Mutating an antibody Fv against a Rho termination factor-like protein

The target was the Rho termination factor-like N-terminal domain-containing protein from Thermodesulfobacteriales.

Target sequence: MAEEVKEERQAEAPEAQEGGLPPLPKKLEKMTIKELRELALQIPEITGVHGMNKEELISALKKVYGIEEAPRRVGGSMRELKAKIRKFKELAEKARAEKDWERYERYRRLASRFKKRTRKLARAAA

Starting heavy and light chains, each numbered sequentially: VH: QVELVQSGAEVKKPGESLKISCKGSGYNFTLYGIGWVRQAPGKGLEWMGEIEILASLLEYSPSFQGQVTISADKSISTAYLQWSSLKASDTAMYYCAREYSPDTPFEYWGQGTLVTVSS VL: DIALTQPASVSGSPGQSITISCTGTSSDVGLLDDWSWYQQHPGKAPKLMIYEVSKRPSGVSNRFSGSKSGNTASLTISGLQAEDEADYYCSSELSYEYYLVFGGGTKLTVL

Here is the predicted structure of the unmutated complex.
Amino acid sequence: MAEEVKEERQAEAPEAQEGGLPPLPKKLEKMTIKELRELALQIPEITGVHGMNKEELISALKKVYGIEEAPRRVGGSMRELKAKIRKFKELAEKARAEKDWERYERYRRLASRFKKRTRKLARAAA
Amino acid sequence: QVELVQSGAEVKKPGESLKISCKGSGYNFTLYGIGWVRQAPGKGLEWMGEIEILASLLEYSPSFQGQVTISADKSISTAYLQWSSLKASDTAMYYCAREYSPDTPFEYWGQGTLVTVSS
Amino acid sequence: DIALTQPASVSGSPGQSITISCTGTSSDVGLLDDWSWYQQHPGKAPKLMIYEVSKRPSGVSNRFSGSKSGNTASLTISGLQAEDEADYYCSSELSYEYYLVFGGGTKLTVL
Repeated sequence: MAEEVKEERQAEAPEAQEGGLPPLPKKLEKMTIKELRELALQIPEITGVHGMNKEELISALKKVYGIEEAPRRVGGSMRELKAKIRKFKELAEKARAEKDWERYERYRRLASRFKKRTRKLARAAA
Repeated sequence: QVELVQSGAEVKKPGESLKISCKGSGYNFTLYGIGWVRQAPGKGLEWMGEIEILASLLEYSPSFQGQVTISADKSISTAYLQWSSLKASDTAMYYCAREYSPDTPFEYWGQGTLVTVSS
Repeated sequence: DIALTQPASVSGSPGQSITISCTGTSSDVGLLDDWSWYQQHPGKAPKLMIYEVSKRPSGVSNRFSGSKSGNTASLTISGLQAEDEADYYCSSELSYEYYLVFGGGTKLTVL
């Protein structure tokens, strides 16, 4: 199945977006879990606050305040890339056991392709 | 030897659909990916995307994602590039290409399919 | 936008050596050894001349050589011949987006 992600660019400074929202005292990422919970409890649209961890609270508050998260990159996360490497290495070993050398070589090179991508992703994040 | 043979030139009107083909021979078609490259008249090469049949992977350039569909039919060793609604700006030469080896760029190229879209 | 910048044209006389450069416009190209060069004569499909920075496919003359330094790849053609007159494209995979890009192309004229 083709991986299709539509990327929309929305970069907005944090502000109260709709009437009735409490003002943000600082960036959400700089708030403690106690501060985030206290803020979220003031917002009726956010339910289940007591069961949320810090990351969930930030995500919920960003949605309510209209703060867009950065778009997910095409080509997958580090976790998805590593999963493909494991899959192709496993398929290569199966092909090797069956003495299907053409499939073995192709799967091994596919694993190498995704391993190169993990190195590129790691360098880009640094 | 390895050969990629593309479908013939097309003259179309804006809004029409089109599916062009690239048939591979002389190798095991399912073991290699097929990429598509556009070249507008007098312009450079643009990578559009690639289908990797063995791994069931499709990758598109962001410039062409949602604009075209890449597919393949392994029973007849053929890859496809498809538009649901052509625009005049789709006028170009379209090449299919097979990688030289896994992880490398394209050594084997089709002859190209000229697509002309005009009213 | 063009992620890989090439000169629009270069020229040389038969027997000379010439070099065509290809520079990434940002730090997100060329981090690994995935640079390639293609030759294209008018009306013809591209032909792979160099891959993995400096490797030649079978059947490509050793007059063609490739190298890189930082984010700039170079194609050098020694012993220039009339049939070398063509357009030349570099390519590399973007490090952050994982898709292939081509440079804008360089027209080589043999005087």

All structures and binding effects here were predicted by computation, not measured in experiments.

Step 1. Heavy L31Y replaced a CDR-H1 leucine that lay against target E102 and R103 and made a backbone hydrogen bond to target R106. Predicted binding after the mutation was far worse than that of the starting design. The variant could not be placed reliably on the target, so it is only an inference that the larger, stiffer ring did not fit. The starting sequence remained the working design.

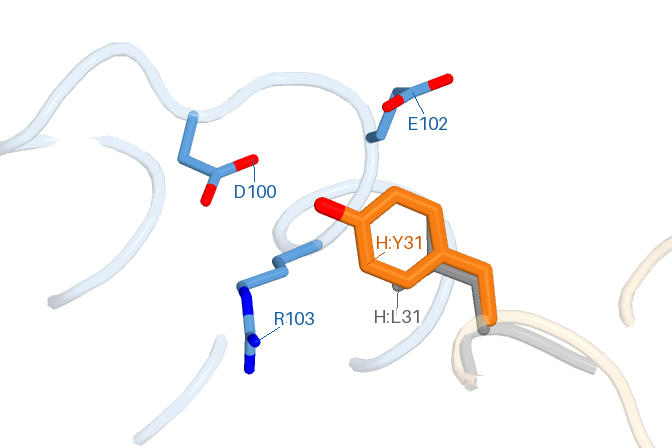
Heavy L31Y overlaid on the earlier pose, with the old side chain in gray, the new one in orange and target D100, E102 and R103 in blue. In every panel, a dashed line is a polar contact in that particular model; some don't hold up in repeat predictions, and the text doesn't count them.

Step 2. Light Y98D put an aspartate in place of a CDR-L3 tyrosine that rested on target G75 and R117. The computed result was weaker binding, with no dependable pose. An acid near an arginine can look attractive, but the short aspartate probably could not replace the packing surface of a ring. The tyrosine stayed.

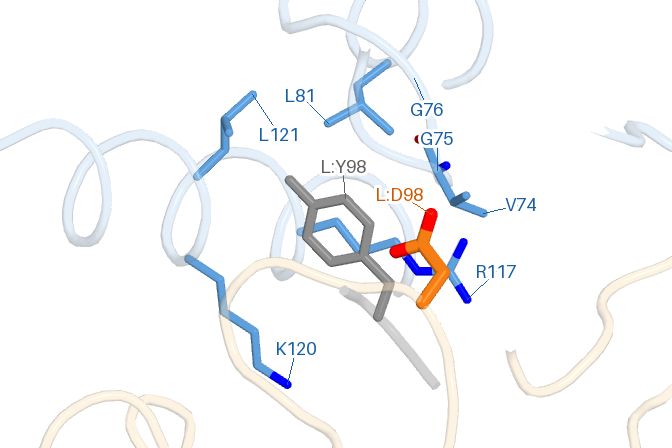
Light Y98D overlaid on the earlier pose, near target G75, L81, R117, K120 and L121.

Step 3. Heavy T104R changed a CDR-H3 threonine that had no lasting contact with the target. Carrying it, the antibody was predicted to bind better than the working design. The arginine found no lasting contact either. Elsewhere, light E97 gained packing against target R73, and light L31 lost its packing against target R123. These contacts did not explain the gain, which may have come indirectly through loop shape. The mutation was kept.

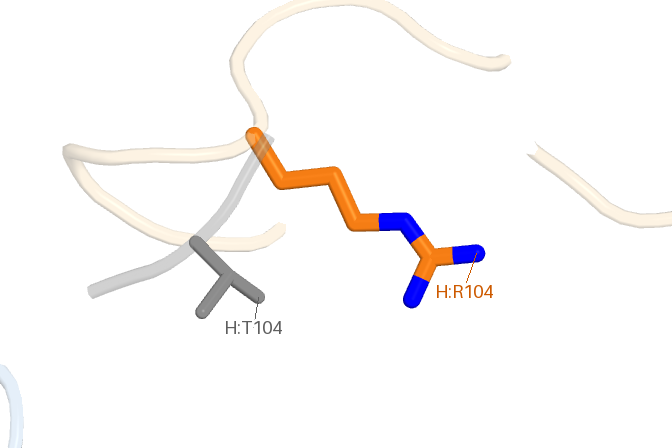
Heavy T104R, with no target residue close enough to be drawn.

Step 4. Heavy D103T removed the neighboring aspartate, which in the working design formed a salt bridge with target K116. Relative to that design, it made the modelled interaction far weaker. No trustworthy pose emerged, but a neutral threonine cannot pair charges with lysine, and that loss was the likely cost. The aspartate was retained.

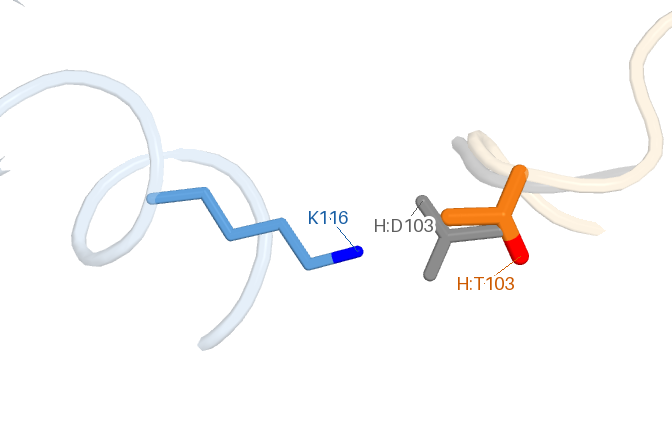
Heavy D103T overlaid on the earlier pose, beside target K116.

Step 5. Heavy E59W and light Y99M came together. The glutamate formed a salt bridge with target R117 and packed against target V74, which the tyrosine only grazed. Predicted binding was worse than that of the working design. In a shifted pose, the tryptophan merely brushed target F114 and the methionine held no contact. Light D34 also lost its salt bridge to target K120, and light E97 its packing on target R73. The lost charge pairs were a plausible cause, though neither mutation could be blamed alone. Both were dropped.

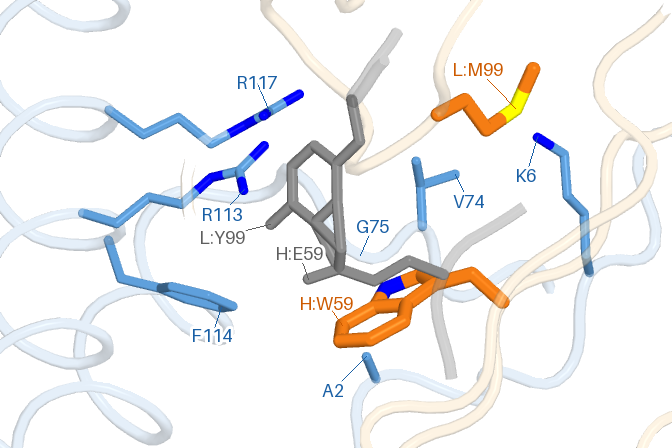
Heavy E59W and light Y99M, with target residues including V74, R113, F114 and R117.

Step 6. Heavy S101R was paired with light S95M. The heavy serine sat against target R109, while the light serine just reached target K120. The calculation gave much weaker binding and no reliable placement. An arginine might have been repelled by this basic helix, and either long side chain might have crowded it, but the effects could not be separated. Both serines stayed.

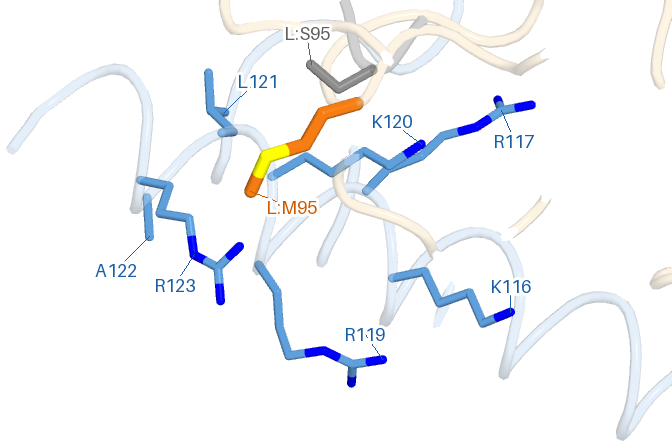
Light S95M overlaid on the earlier pose, near target K116, R117, K120 and R123.

Step 7. Heavy T30I and light Y98F changed two residues with no steady hold on the target in the working design, where the tyrosine no longer made its starting contacts. With both, the antibody was expected to bind better. The pose moved: the phenylalanine packed against target L81 and R117, and the isoleucine lightly touched target R103. Light L31 regained its packing on target R123, while light E97 lost its packing on target R73. A ring without a hydroxyl may have suited the nonpolar surface at target L81, but neither mutation was tested alone. Both were carried forward.

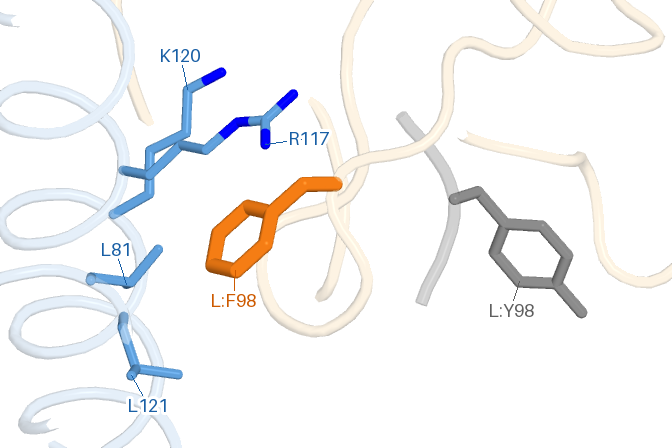
Light Y98F with target L81, R117, K120 and L121, the old binder overlaid on the new pose.

Step 8. Light D34G removed a CDR-L1 side chain that formed a salt bridge with target K120. This made the predicted interaction far weaker than in the working design. The glycine held no contact and the antibody shifted, losing the salt bridge from heavy E59 to target R117, the packing of heavy E52 on target L110 and the hydrogen bond from heavy S101 to target R106. New contacts, including a salt bridge from light D33 to target K116, apparently did not compensate. Light D34 probably helped anchor the whole pose, and it was retained.

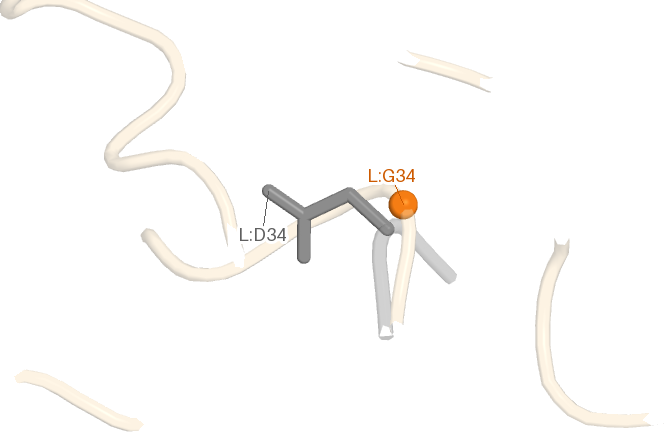
Light D34G, the old binder overlaid on the new pose, with no target residue near enough to be drawn.

Step 9. Heavy S101G trimmed a serine that hydrogen-bonded to target R106 and R113 and met target R109 through packing and a backbone hydrogen bond. Modelled binding was about on par with that of the working design. The glycine made a backbone hydrogen bond to target R113, and a shift in pose cost some packing elsewhere, including heavy L57 on target F88. The contacts did not explain why so little changed, although exposed hydrogen bonds often add little because water competes for them. The serine stayed.

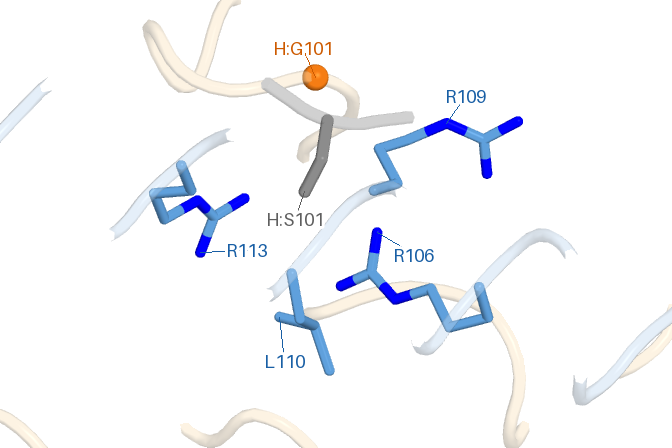
Heavy S101G with target R106, R109, L110 and R113.

Step 10. Heavy L54W enlarged a CDR-H2 leucine nestled among target R103, R106 and Y107. Much weaker binding was computed, and the variant had no convincing pose. The leucine presumably filled this space already, leaving no room for a double ring. The mutation was discarded.

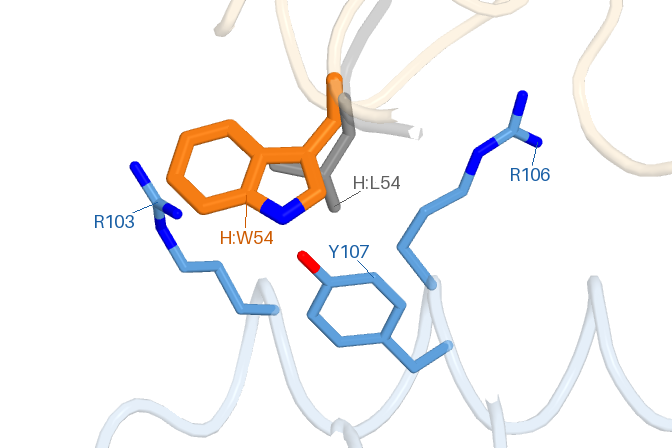
Heavy L54W overlaid on the earlier pose, with target R103, R106 and Y107.

Step 11. Heavy A55V added two methyl groups to the adjacent alanine, which touched target F88. Carrying it, the antibody was predicted to bind better than the working design. The valine reached target Y107 and L110 as well as F88. As the pose adjusted, heavy Y100 gained a backbone hydrogen bond to target R106, while heavy L57 and S101 gave up some contacts. A small branched side chain seemed to fill this hydrophobic patch more fully, and it joined the working design.

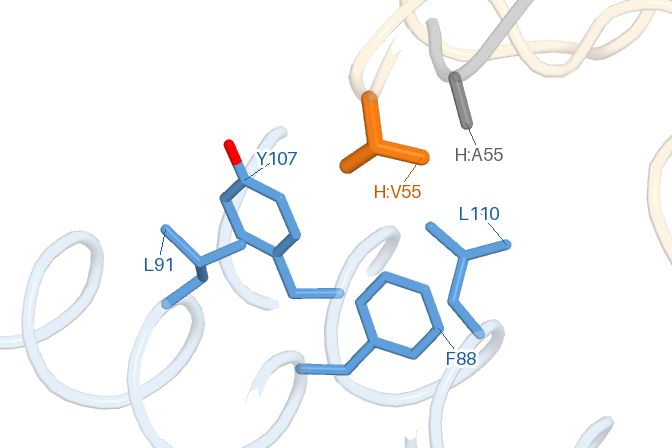
Heavy A55V with target F88, L91, Y107 and L110.

Step 12. Heavy P102Y arrived with light L94D. The proline leaned on target R113, and the leucine had no regular target contact. Relative to the working design, the pair made the predicted interaction neither clearly stronger nor weaker. The tyrosine packed against target R106 and R109 and made backbone hydrogen bonds to target R106 and R113, while the aspartate found no partner. Heavy D103 gained a salt bridge to target R113, but light E93 lost one to target R117 and heavy Y100 lost its contacts. Gains and losses may have cancelled, and neither mutation was kept.

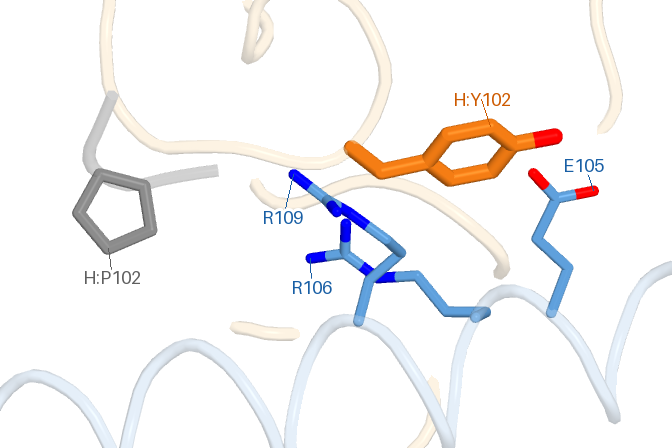
Heavy P102Y with target E105, R106 and R109, the old binder overlaid on the new pose.

Step 13. Heavy P102Y was then made alone, again replacing the proline against target R113. Computed binding roughly matched that of the working design. In a shifted pose, the tyrosine lay against target R109 and heavy S101 made a backbone hydrogen bond to target R106, both contacts that heavy Y100 gave up. Heavy R104 also came close to the like charge of target R113. The ring appeared to redistribute contacts without net benefit, and the proline stayed.

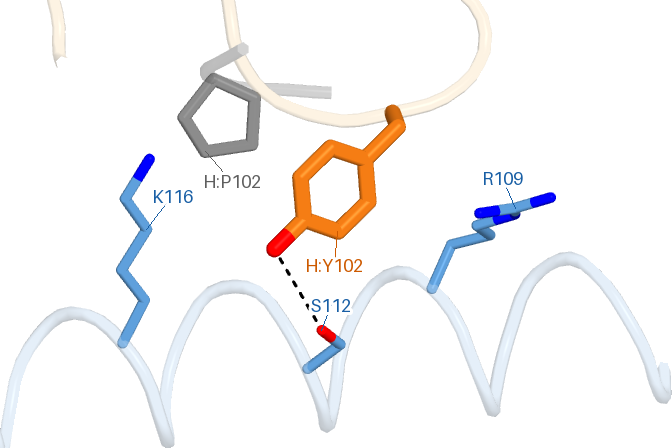
Heavy P102Y with target R109, S112 and K116, the old binder overlaid on the new pose.

Step 14. Heavy V55F put a ring in place of the valine packed against target F88, Y107 and L110. The prediction was for far weaker binding, with no well-defined pose. Since valine had improved on alanine, the patch probably had room for a little more bulk but not for phenylalanine. The valine was retained.

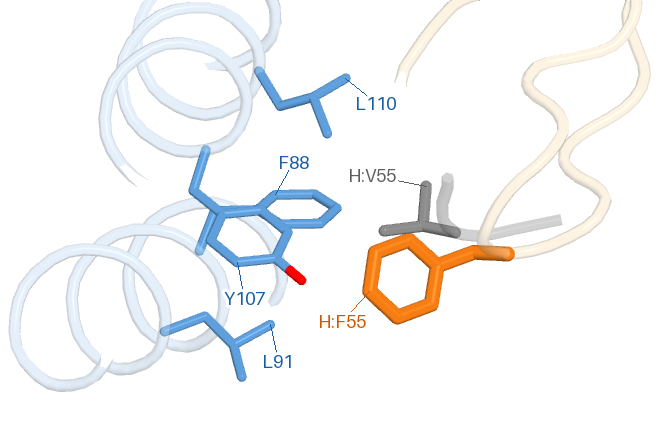
Heavy V55F with target F88, L91, Y107 and L110.

The best design overall was the one from step 11, carrying heavy T30I, A55V and T104R and light Y98F. It was predicted to bind far better than the start, with moderate confidence in the modelled interface.

Final sequence: VH: QVELVQSGAEVKKPGESLKISCKGSGYNFILYGIGWVRQAPGKGLEWMGEIEILVSLLEYSPSFQGQVTISADKSISTAYLQWSSLKASDTAMYYCAREYSPDRPFEYWGQGTLVTVSS VL: DIALTQPASVSGSPGQSITISCTGTSSDVGLLDDWSWYQQHPGKAPKLMIYEVSKRPSGVSNRFSGSKSGNTASLTISGLQAEDEADYYCSSELSYEFYLVFGGGTKLTVL

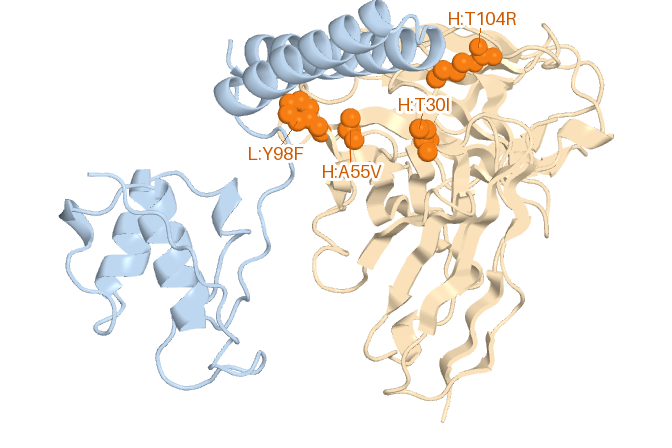
The whole final complex, with the target in pale blue, the antibody in pale orange and the side chains that differ from the start as orange spheres.

Against this target, the predictions favored acidic side chains placed along a helix rich in arginine and lysine. In the final model, heavy E50, E52 and E99 paired with target R113, heavy E52 also with target R106, and heavy D103 with target K116. Heavy E59 and light E93 met target R117, and light D34 and E93 met target K120. Every variant that removed one of these acids fared worse. Net charge alone was a poor guide, however, since an aspartate at light 98 hurt and an arginine at heavy 104, without direct contact, helped.

Around those charges, the predictions favored hydrophobic side chains of fitting size: leucine at heavy 31 and 54, valine at heavy 55 against target F88, Y107 and L110, and an aromatic ring at light 98 near target L81 and R117. Heavy 101 tolerated glycine and heavy 102 tolerated tyrosine, without gain. The changes to avoid were stripping out salt-bridging acids and putting large rings at heavy 31, 54 or 55.